# Engineering a minibinder against WD repeat-containing protein 44-like

The starting design was an 82-residue helical minibinder, modelled against WD repeat-containing protein 44-like from flowering plants (Mesangiospermae). All structures and binding effects described here were computed, not measured.

Target sequence, possibly a single domain: MNGFFGSDGDFMESPVTCVQFNPVNDKYFISGSIDGKVRIWEIPHCQVVDWTDVREIVTAVCYQPDGQGGIVGSMTGNCRFYDASDNHLQLVKQICLQGKKKSPGKRITGFQFSPSDPTKLMVTSADSQVRILDGFDVIFKYRGGCSTPISCH

Starting binder: MSPKEIRRLFLKELKEVVEKNKNSPLLKLQTAAYKLLGKFIIFILKYNAENGGIYSFKEIKNLFEFVQRKVHQEIDEHERRQ

The predicted pose of the binder on its target:
């Protein structure tokens, strides 16, 4: 069935930038893509059950810890917060994380919820800024070094 | 195929992508690496399904995290050298 996974297969139509399983329901995962689409997939049939188009490159995705929401980061520094209950994406809020001195926003590189306080979200961007959000509000901003566990010294 | 063998295969293919693109603009490397990432995400799911669910959810999750981490690491390193 899957001998079609050759180098030129249809799979390459939408390069995937990021994925994450729903933390409380392992039948679903969310993906981002260069094509600007965010998709929720259902296992085992690997079918898209909902999607939205943010009209720019998606560079980070994350479920809320309760699995009922999603956060989407883009190449231009936009963070979009979605309700994802029943695996349907509805935009709740969009914020733009601007760079220093009113410079354009930089690629969002990652999201991480605090393990001890799921109301706090760490957002990293390509300009080495790290922001802590409480809900939709940036409550701390600082210049971090490499903050990813694999690439930090 | 075991999860360890999948990781080894992915690293081999990623190394080839990075080498082919070591002097390329960032977007060209990103596009090639994200195509490879998508390829392996689907491969892992379909291979598991076709073989009756031989991987636990934890194993699949760890594979997804591994391949994403390696792609993002290579992209970040390339961007830093520009």
């Amino acid at each position: 069935m899957n001998g079609f996974f050759g180098s030129d297969g249809d799979f390459m139509e939408s390069p995937v930038t990021c994925v994450q399983f729903n933390p409380v329901n392992d039948k679903y995962f969310i993906s981002g893509s260069i094509d600007g689409k965010v998709r929720i997939w259902e296992i085992p049939h690997c079918q898209v059950v909902d999607w939205t188009d943010v009209r720019e490159i998606v560079t980070a995705v994350c479920y809320q810890p309760d699995g009922q929401g999603g956060i989407v980061g883009s190449m231009t520094g936009n963070c979009r917060f979605y309700d994802a209950s029943d695996n349907h994406l509805q935009l709740v809020k969009q914020i733009c994380l601007q760079g220093k001195k009113k410079s354009p926003g930089k690629r969002i590189t990652g999201f991480q919820f605090s393990p001890s306080d799921p109301t706090k979200l760490m957002v990293t961007s390509a300009d080495s800024q790290v922001r802590i959000l409480d809900g939709f509000d940036v409550i701390f901003k600082y210049r971090g070094g490499c903050s990813t566990p694999i690439s930090c010294h | 195929m075991s999860p360890k063998e999948i990781r080894r295969l992915f690293l081999k293919e990623l190394k080839e992508v990075v080498e082919k693109n070591k002097n390329s603009p960032l977007l060209k490397l990103q596009t090639a690496a994200y195509k490879l990432l998508g390829k392996f995400i689907i491969f892992i799911l379909k291979y598991n399904a076709e073989n009756g669910g031989i991987y636990s959810f934890k194993e699949i999750k760890n594979l997804f995290e591994f391949v994403q981490r390696k792609v993002h690491q290579e992209i970040d390193e390339h961007e830093r050298r520009q």

Binder helices 2 and 3 formed the interface. On helix 2, Tyr34 lay against target Pro15, Val16, Thr17 and Ile34 and shared a backbone hydrogen bond with Val16, while binder Ile41 and Leu45 covered target Phe29. On helix 3, Phe64 occupied a hydrophobic patch of target Val19, Phe21 and Phe29. Binder Gln68 and His72 hydrogen-bonded to the backbones of target Val19 and Thr17, respectively, and binder Asp76 and Glu79 formed salt bridges with target Arg107.

Each mutant was built from the best design so far and compared with it. All changes were in the binder.

## 1. Y34V+L37T

Y34V+L37T was predicted to be strongly deleterious. The mutant could not be placed reliably on the target. Valine probably could not fill the space that the tyrosine ring had occupied between target Pro15 and Ile34, and both new residues were β-branched, which tends to destabilize helices. Their separate effects were not resolved.

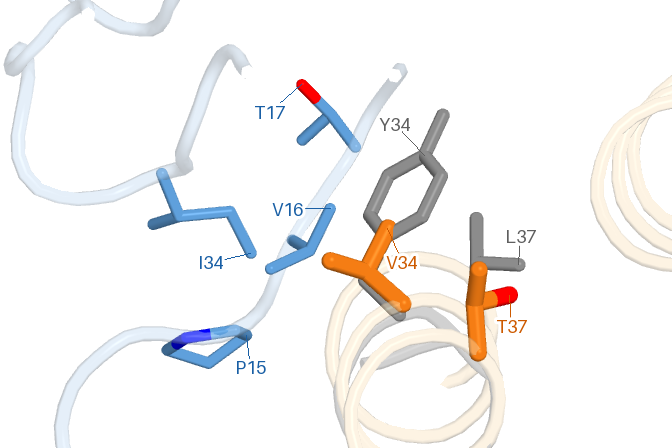
Y34V+L37T is laid onto the earlier pose near target Pro15, Val16, Thr17 and Ile34, with old side chains gray, new ones orange and target residues blue. These views use one predicted model apiece and draw its polar contacts as dashes; some don't hold up in repeat predictions, and the text doesn't count them.

## 2. K35I

K35I ranked worse than the starting design. Isoleucine still touched target Pro15, as lysine had, but binder Ile42 lost contact with target Phe11. A flexible side chain may have suited this spot better than a rigid, branched one.

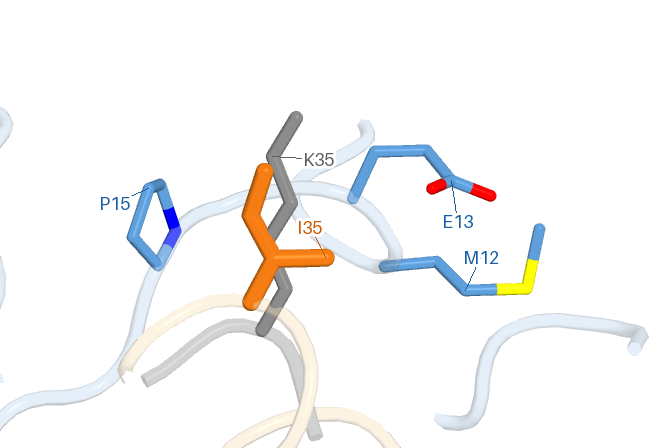
K35I is shown with target Met12, Glu13 and Pro15.

## 3. L37Y

L37Y was predicted to be neutral and was not kept. Tyrosine retained leucine's contact with target Thr17 and also reached Val16. Binder Ile42 and Phe57 gained target Trp41 and Ile43, respectively, but Phe57 left target Phe21, and binder Gln68 no longer rested against target Cys18 and Val19. Gains and losses apparently cancelled.

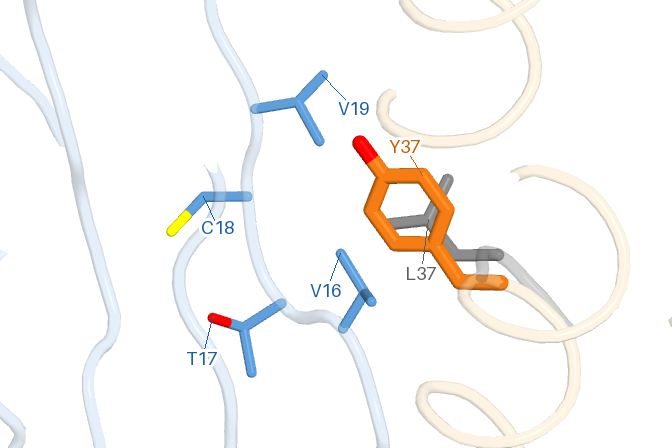
L37Y appears beside target Val16, Thr17, Cys18 and Val19.

## 4. Q68W

Q68W was expected to reduce affinity sharply. Glutamine had fitted against target Cys18 and Val19 and hydrogen-bonded to the Val19 backbone, whereas the mutant had no dependable binding mode. The indole was probably too bulky and could not reproduce the amide's bonding geometry.

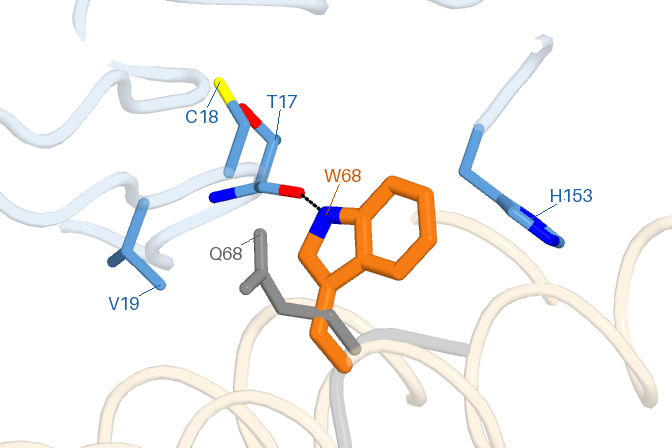
Q68W is drawn with target Thr17, Cys18, Val19 and His153.

## 5. F57L

With F57L, predicted binding was essentially unchanged, and the change was set aside. This helix 3 residue stayed against target Asp26 and exchanged target Phe21 for Ile43. The binder shifted, its Ile42 leaving target Phe11 and its Ile60 leaving target Phe21. The aromatic ring at position 57 thus seemed dispensable.

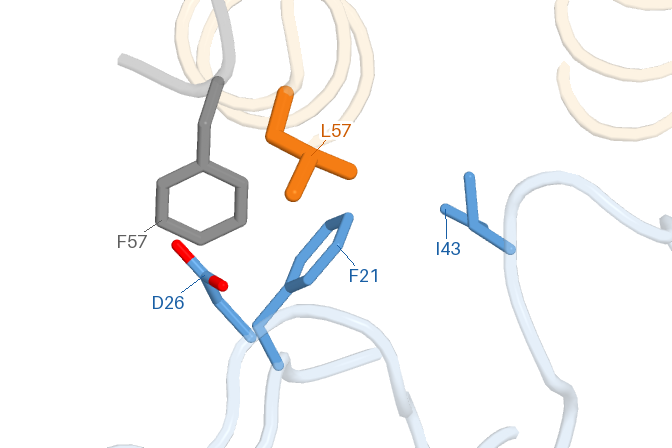
F57L is shown near target Phe21, Asp26 and Ile43.

## 6. L45F

L45F was predicted to be harmful. Phenylalanine kept leucine's contacts with target Phe29 and Cys46 and added Phe21 and Ile43, so the contacts alone did not explain the result. The ring may have fitted awkwardly despite touching more of the target.

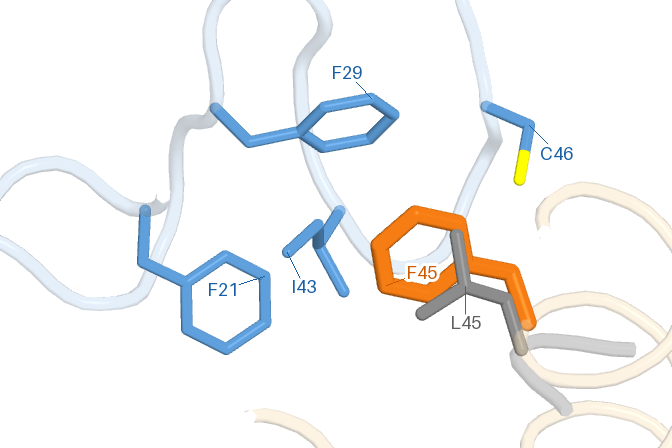
L45F sits among target Phe21, Phe29, Ile43 and Cys46.

## 7. Q68V

Q68V ranked far worse. Again no convincing complex emerged, and valine had no side-chain group able to bond to the backbone of target Val19. Since both a large and a small replacement fared badly, glutamine's reach and hydrogen bond were the likely requirements.

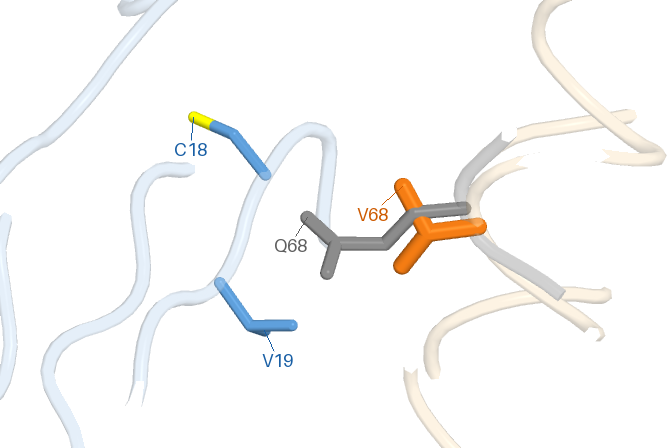
Q68V appears with target Cys18 and Val19.

## 8. F57I

F57I was expected to enhance affinity, and this mutant became the best design so far. Isoleucine gave up target Phe21 and kept Asp26, while on helix 2, binder Ile41 gained target Val19 and binder Ile42 gained target Trp41. Because leucine had been neutral here, smaller size was not a sufficient explanation. Isoleucine's particular shape may have let the neighboring helix settle more favorably.

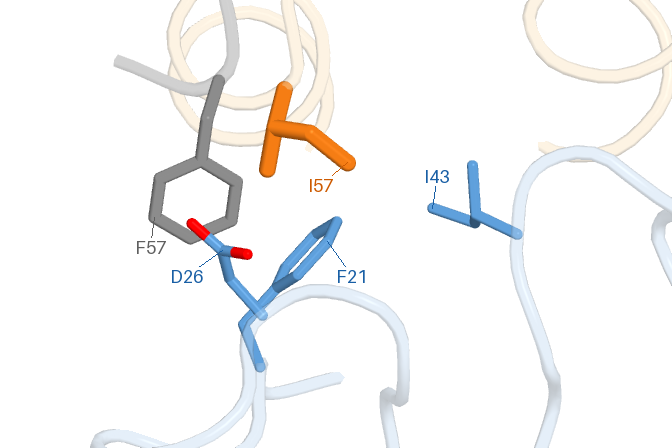
F57I is drawn beside target Phe21, Asp26 and Ile43.

## 9. F40Y+I42V

F40Y+I42V improved predicted binding and was carried forward with F57I. Binder position 40 made no persistent target contact with either ring. Binder Ile42 had touched target Phe11, Met12 and Trp41, of which valine kept only Met12.

Elsewhere, binder Ile41 moved from target Val19 to Phe29, binder Leu45 gained target Trp41, and binder Asp76 lost its salt bridge to target Arg107. Closer seating of helix 2 on the target's aromatic residues may have outweighed the losses, but neither change could be credited alone.

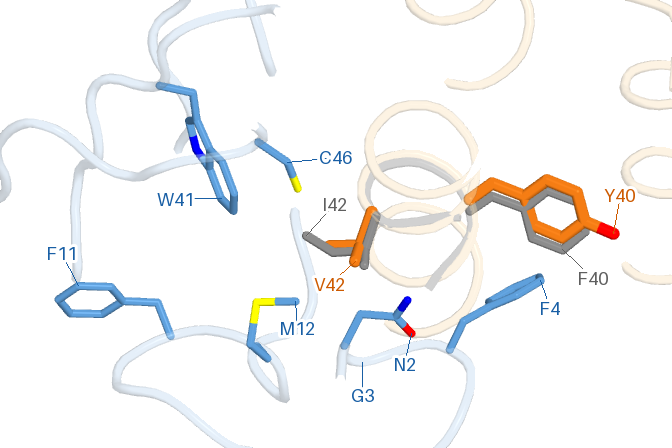
F40Y+I42V is shown with target residues including Phe4, Phe11, Met12 and Trp41.

## 10. L37P

L37P greatly reduced predicted binding. Leucine had by now rested on target Val16, which proline only grazed. Although binder Ile41 picked up that residue, target Val19 lost both its contact with binder Phe64 and its hydrogen bond to binder Gln68. Proline lacks the backbone NH that a helix needs, so it probably distorted helix 2 and unsettled helix 3 in turn.

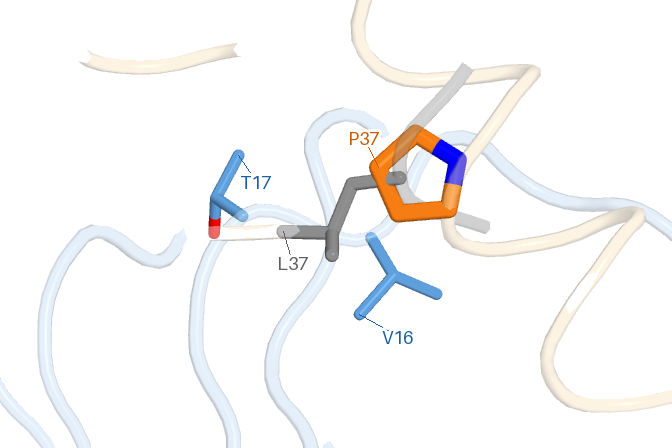
L37P appears next to target Val16 and Thr17.

## 11. L26V

L26V was predicted to be deleterious. Leucine had only brushed target Arg107, and valine made no lasting target contact, yet farther along the helix binder Ile41 lost target Phe29. The effect was presumably indirect, perhaps reflecting valine's lower helix propensity.

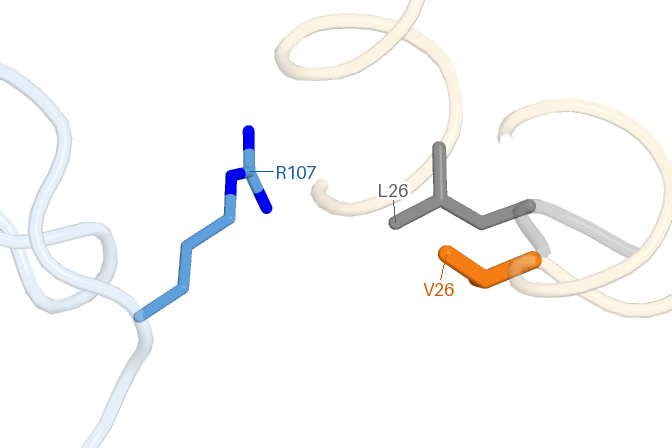
L26V is drawn with target Arg107.

## 12. L45F+I60W

The double mutant L45F+I60W ranked much worse. Binder position 45 lost target Trp41 but kept Phe29, Ile43 and Cys46, while binder position 60 added target Phe21 to its contact with Ile43. The binder moved, and the return of its Asp76 salt bridge to target Arg107 did not compensate. The larger rings probably crowded the patch. L45F had already ranked worse in an earlier background, so the tryptophan's share was uncertain.

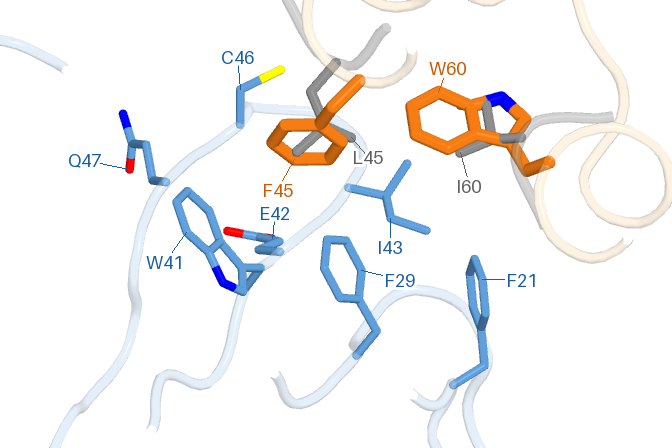
L45F+I60W is shown amid target residues including Phe21, Phe29, Trp41, Ile43 and Cys46.

## 13. A49K

A49K was predicted to be beneficial and joined the best design so far. Alanine, near the end of helix 2, had scarcely reached target Pro44. Lysine lay against target His45 and Cys46, with the other contacts undisturbed. Its length probably extended the interface at an edge where a charged tip could stay solvated.

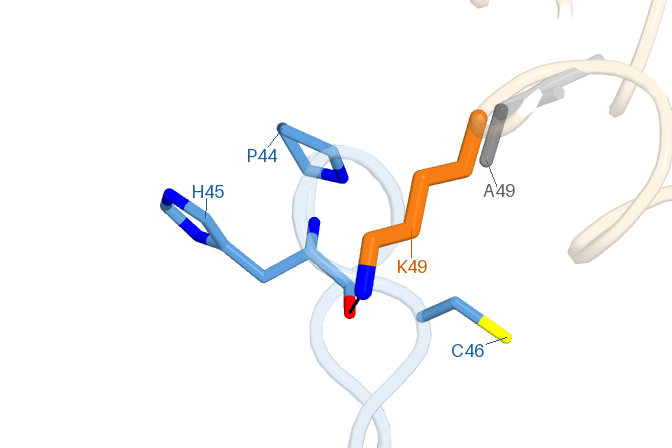
A49K appears alongside target Pro44, His45 and Cys46.

## 14. K61H+F64S

K61H+F64S was predicted to be very harmful. Histidine preserved lysine's contact with target Phe21, but serine only skimmed target Val19 and Phe21 and no longer reached Phe29. The binder shifted and made new contacts with target Val19 and Phe21, while its Ile41 lost target Phe29 and its Leu45 lost target Trp41 and Cys46. Removing the ring from the hydrophobic center was the likelier cause, although neither change was tested alone.

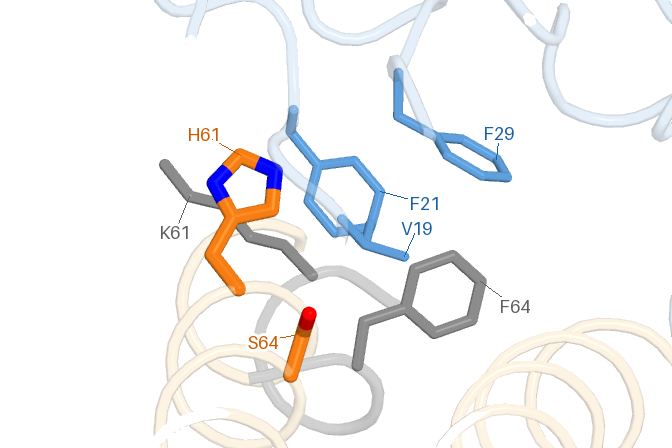
K61H+F64S is drawn with target Val19, Phe21 and Phe29.

## 15. Y34F+K49E

Y34F+K49E ranked about the same and was not adopted. Phenylalanine reproduced the tyrosine's contacts, including the backbone hydrogen bond with target Val16, suggesting that the hydroxyl mattered little. Glutamate replaced lysine's packing with a hydrogen bond to target His45. Binder Lys46 took up target Cys46, and binder Ile60 lost target Ile43. Reach may therefore have counted for more than charge at position 49, unless the two changes offset each other.

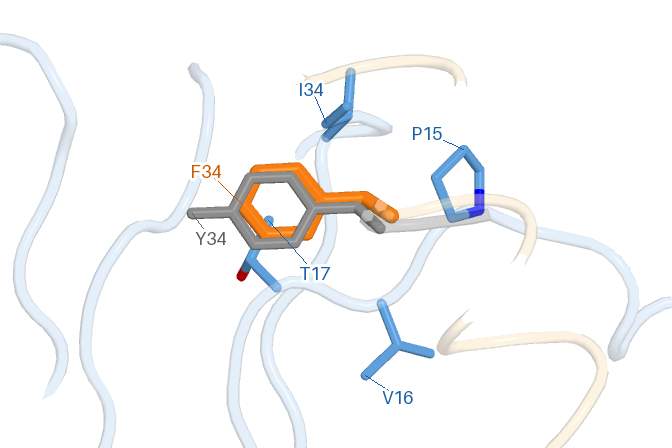
Y34F is shown against target Pro15, Val16, Thr17 and Ile34.

## 16. R7I

R7I was predicted to be harmless but offered no gain, so arginine stayed. Neither side chain at this helix 1 position engaged the target consistently, which probably explained the indifference.

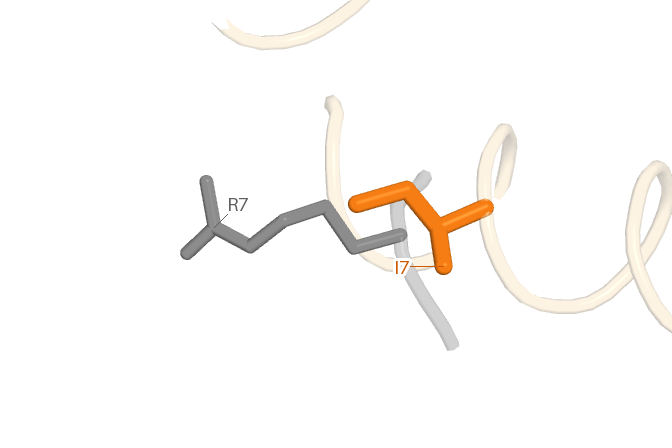
R7I is shown with no target residue near enough to draw.

## 17. E13D

E13D left predicted binding about where it was and was not retained. The change shortened a helix 1 side chain while keeping its charge, and neither form had a stable contact with the target.

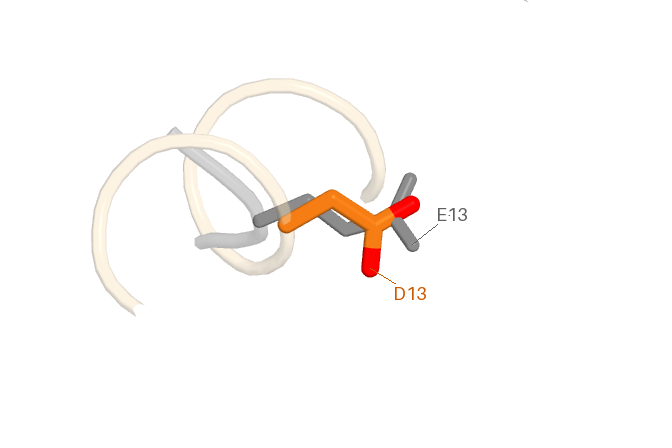
E13D appears without any nearby target residue.

## The final design

The best design overall was mutant 13, carrying F40Y+I42V+A49K+F57I. It ranked far better than the start, and its interface was predicted with confidence.

Final binder: MSPKEIRRLFLKELKEVVEKNKNSPLLKLQTAAYKLLGKYIVFILKYNKENGGIYSIKEIKNLFEFVQRKVHQEIDEHERRQ

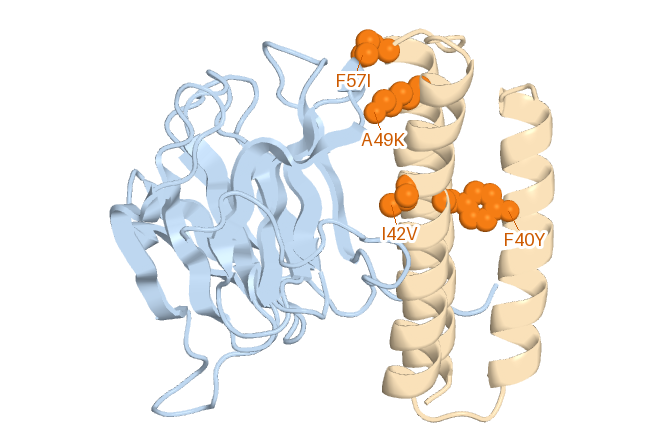
The final complex is shown with the target pale blue, the binder pale orange and the side chains that differ from the start as orange spheres.

## What this target wants from a binder

The predictions favored closely fitted hydrophobic side chains over target Val19, Phe21, Phe29, Trp41 and Ile43. In the binder, this meant aromatic Phe64 surrounded by aliphatic Ile41, Leu45 and Ile60, with isoleucine preferred to leucine or phenylalanine at 57. They also favored an aromatic ring at binder position 34 against target Pro15 to Thr17, lysine over isoleucine beside it at 35, and glutamine at binder position 68 to bond to the target Val19 backbone.

Around the edges, the favored binder had a long polar side chain at 49 near target His45, and Tyr40 together with Val42. Binder His72 and Glu79 kept their polar links to target Thr17 and Arg107, although neither was varied.

The predictions argued against replacing binder Gln68, placing proline at 37 or valine at 26, and enlarging Leu45 to phenylalanine, with or without tryptophan at 60. On the evidence of double mutants, they also disfavored exchanging the binder's rings at 34 and 64 for small side chains.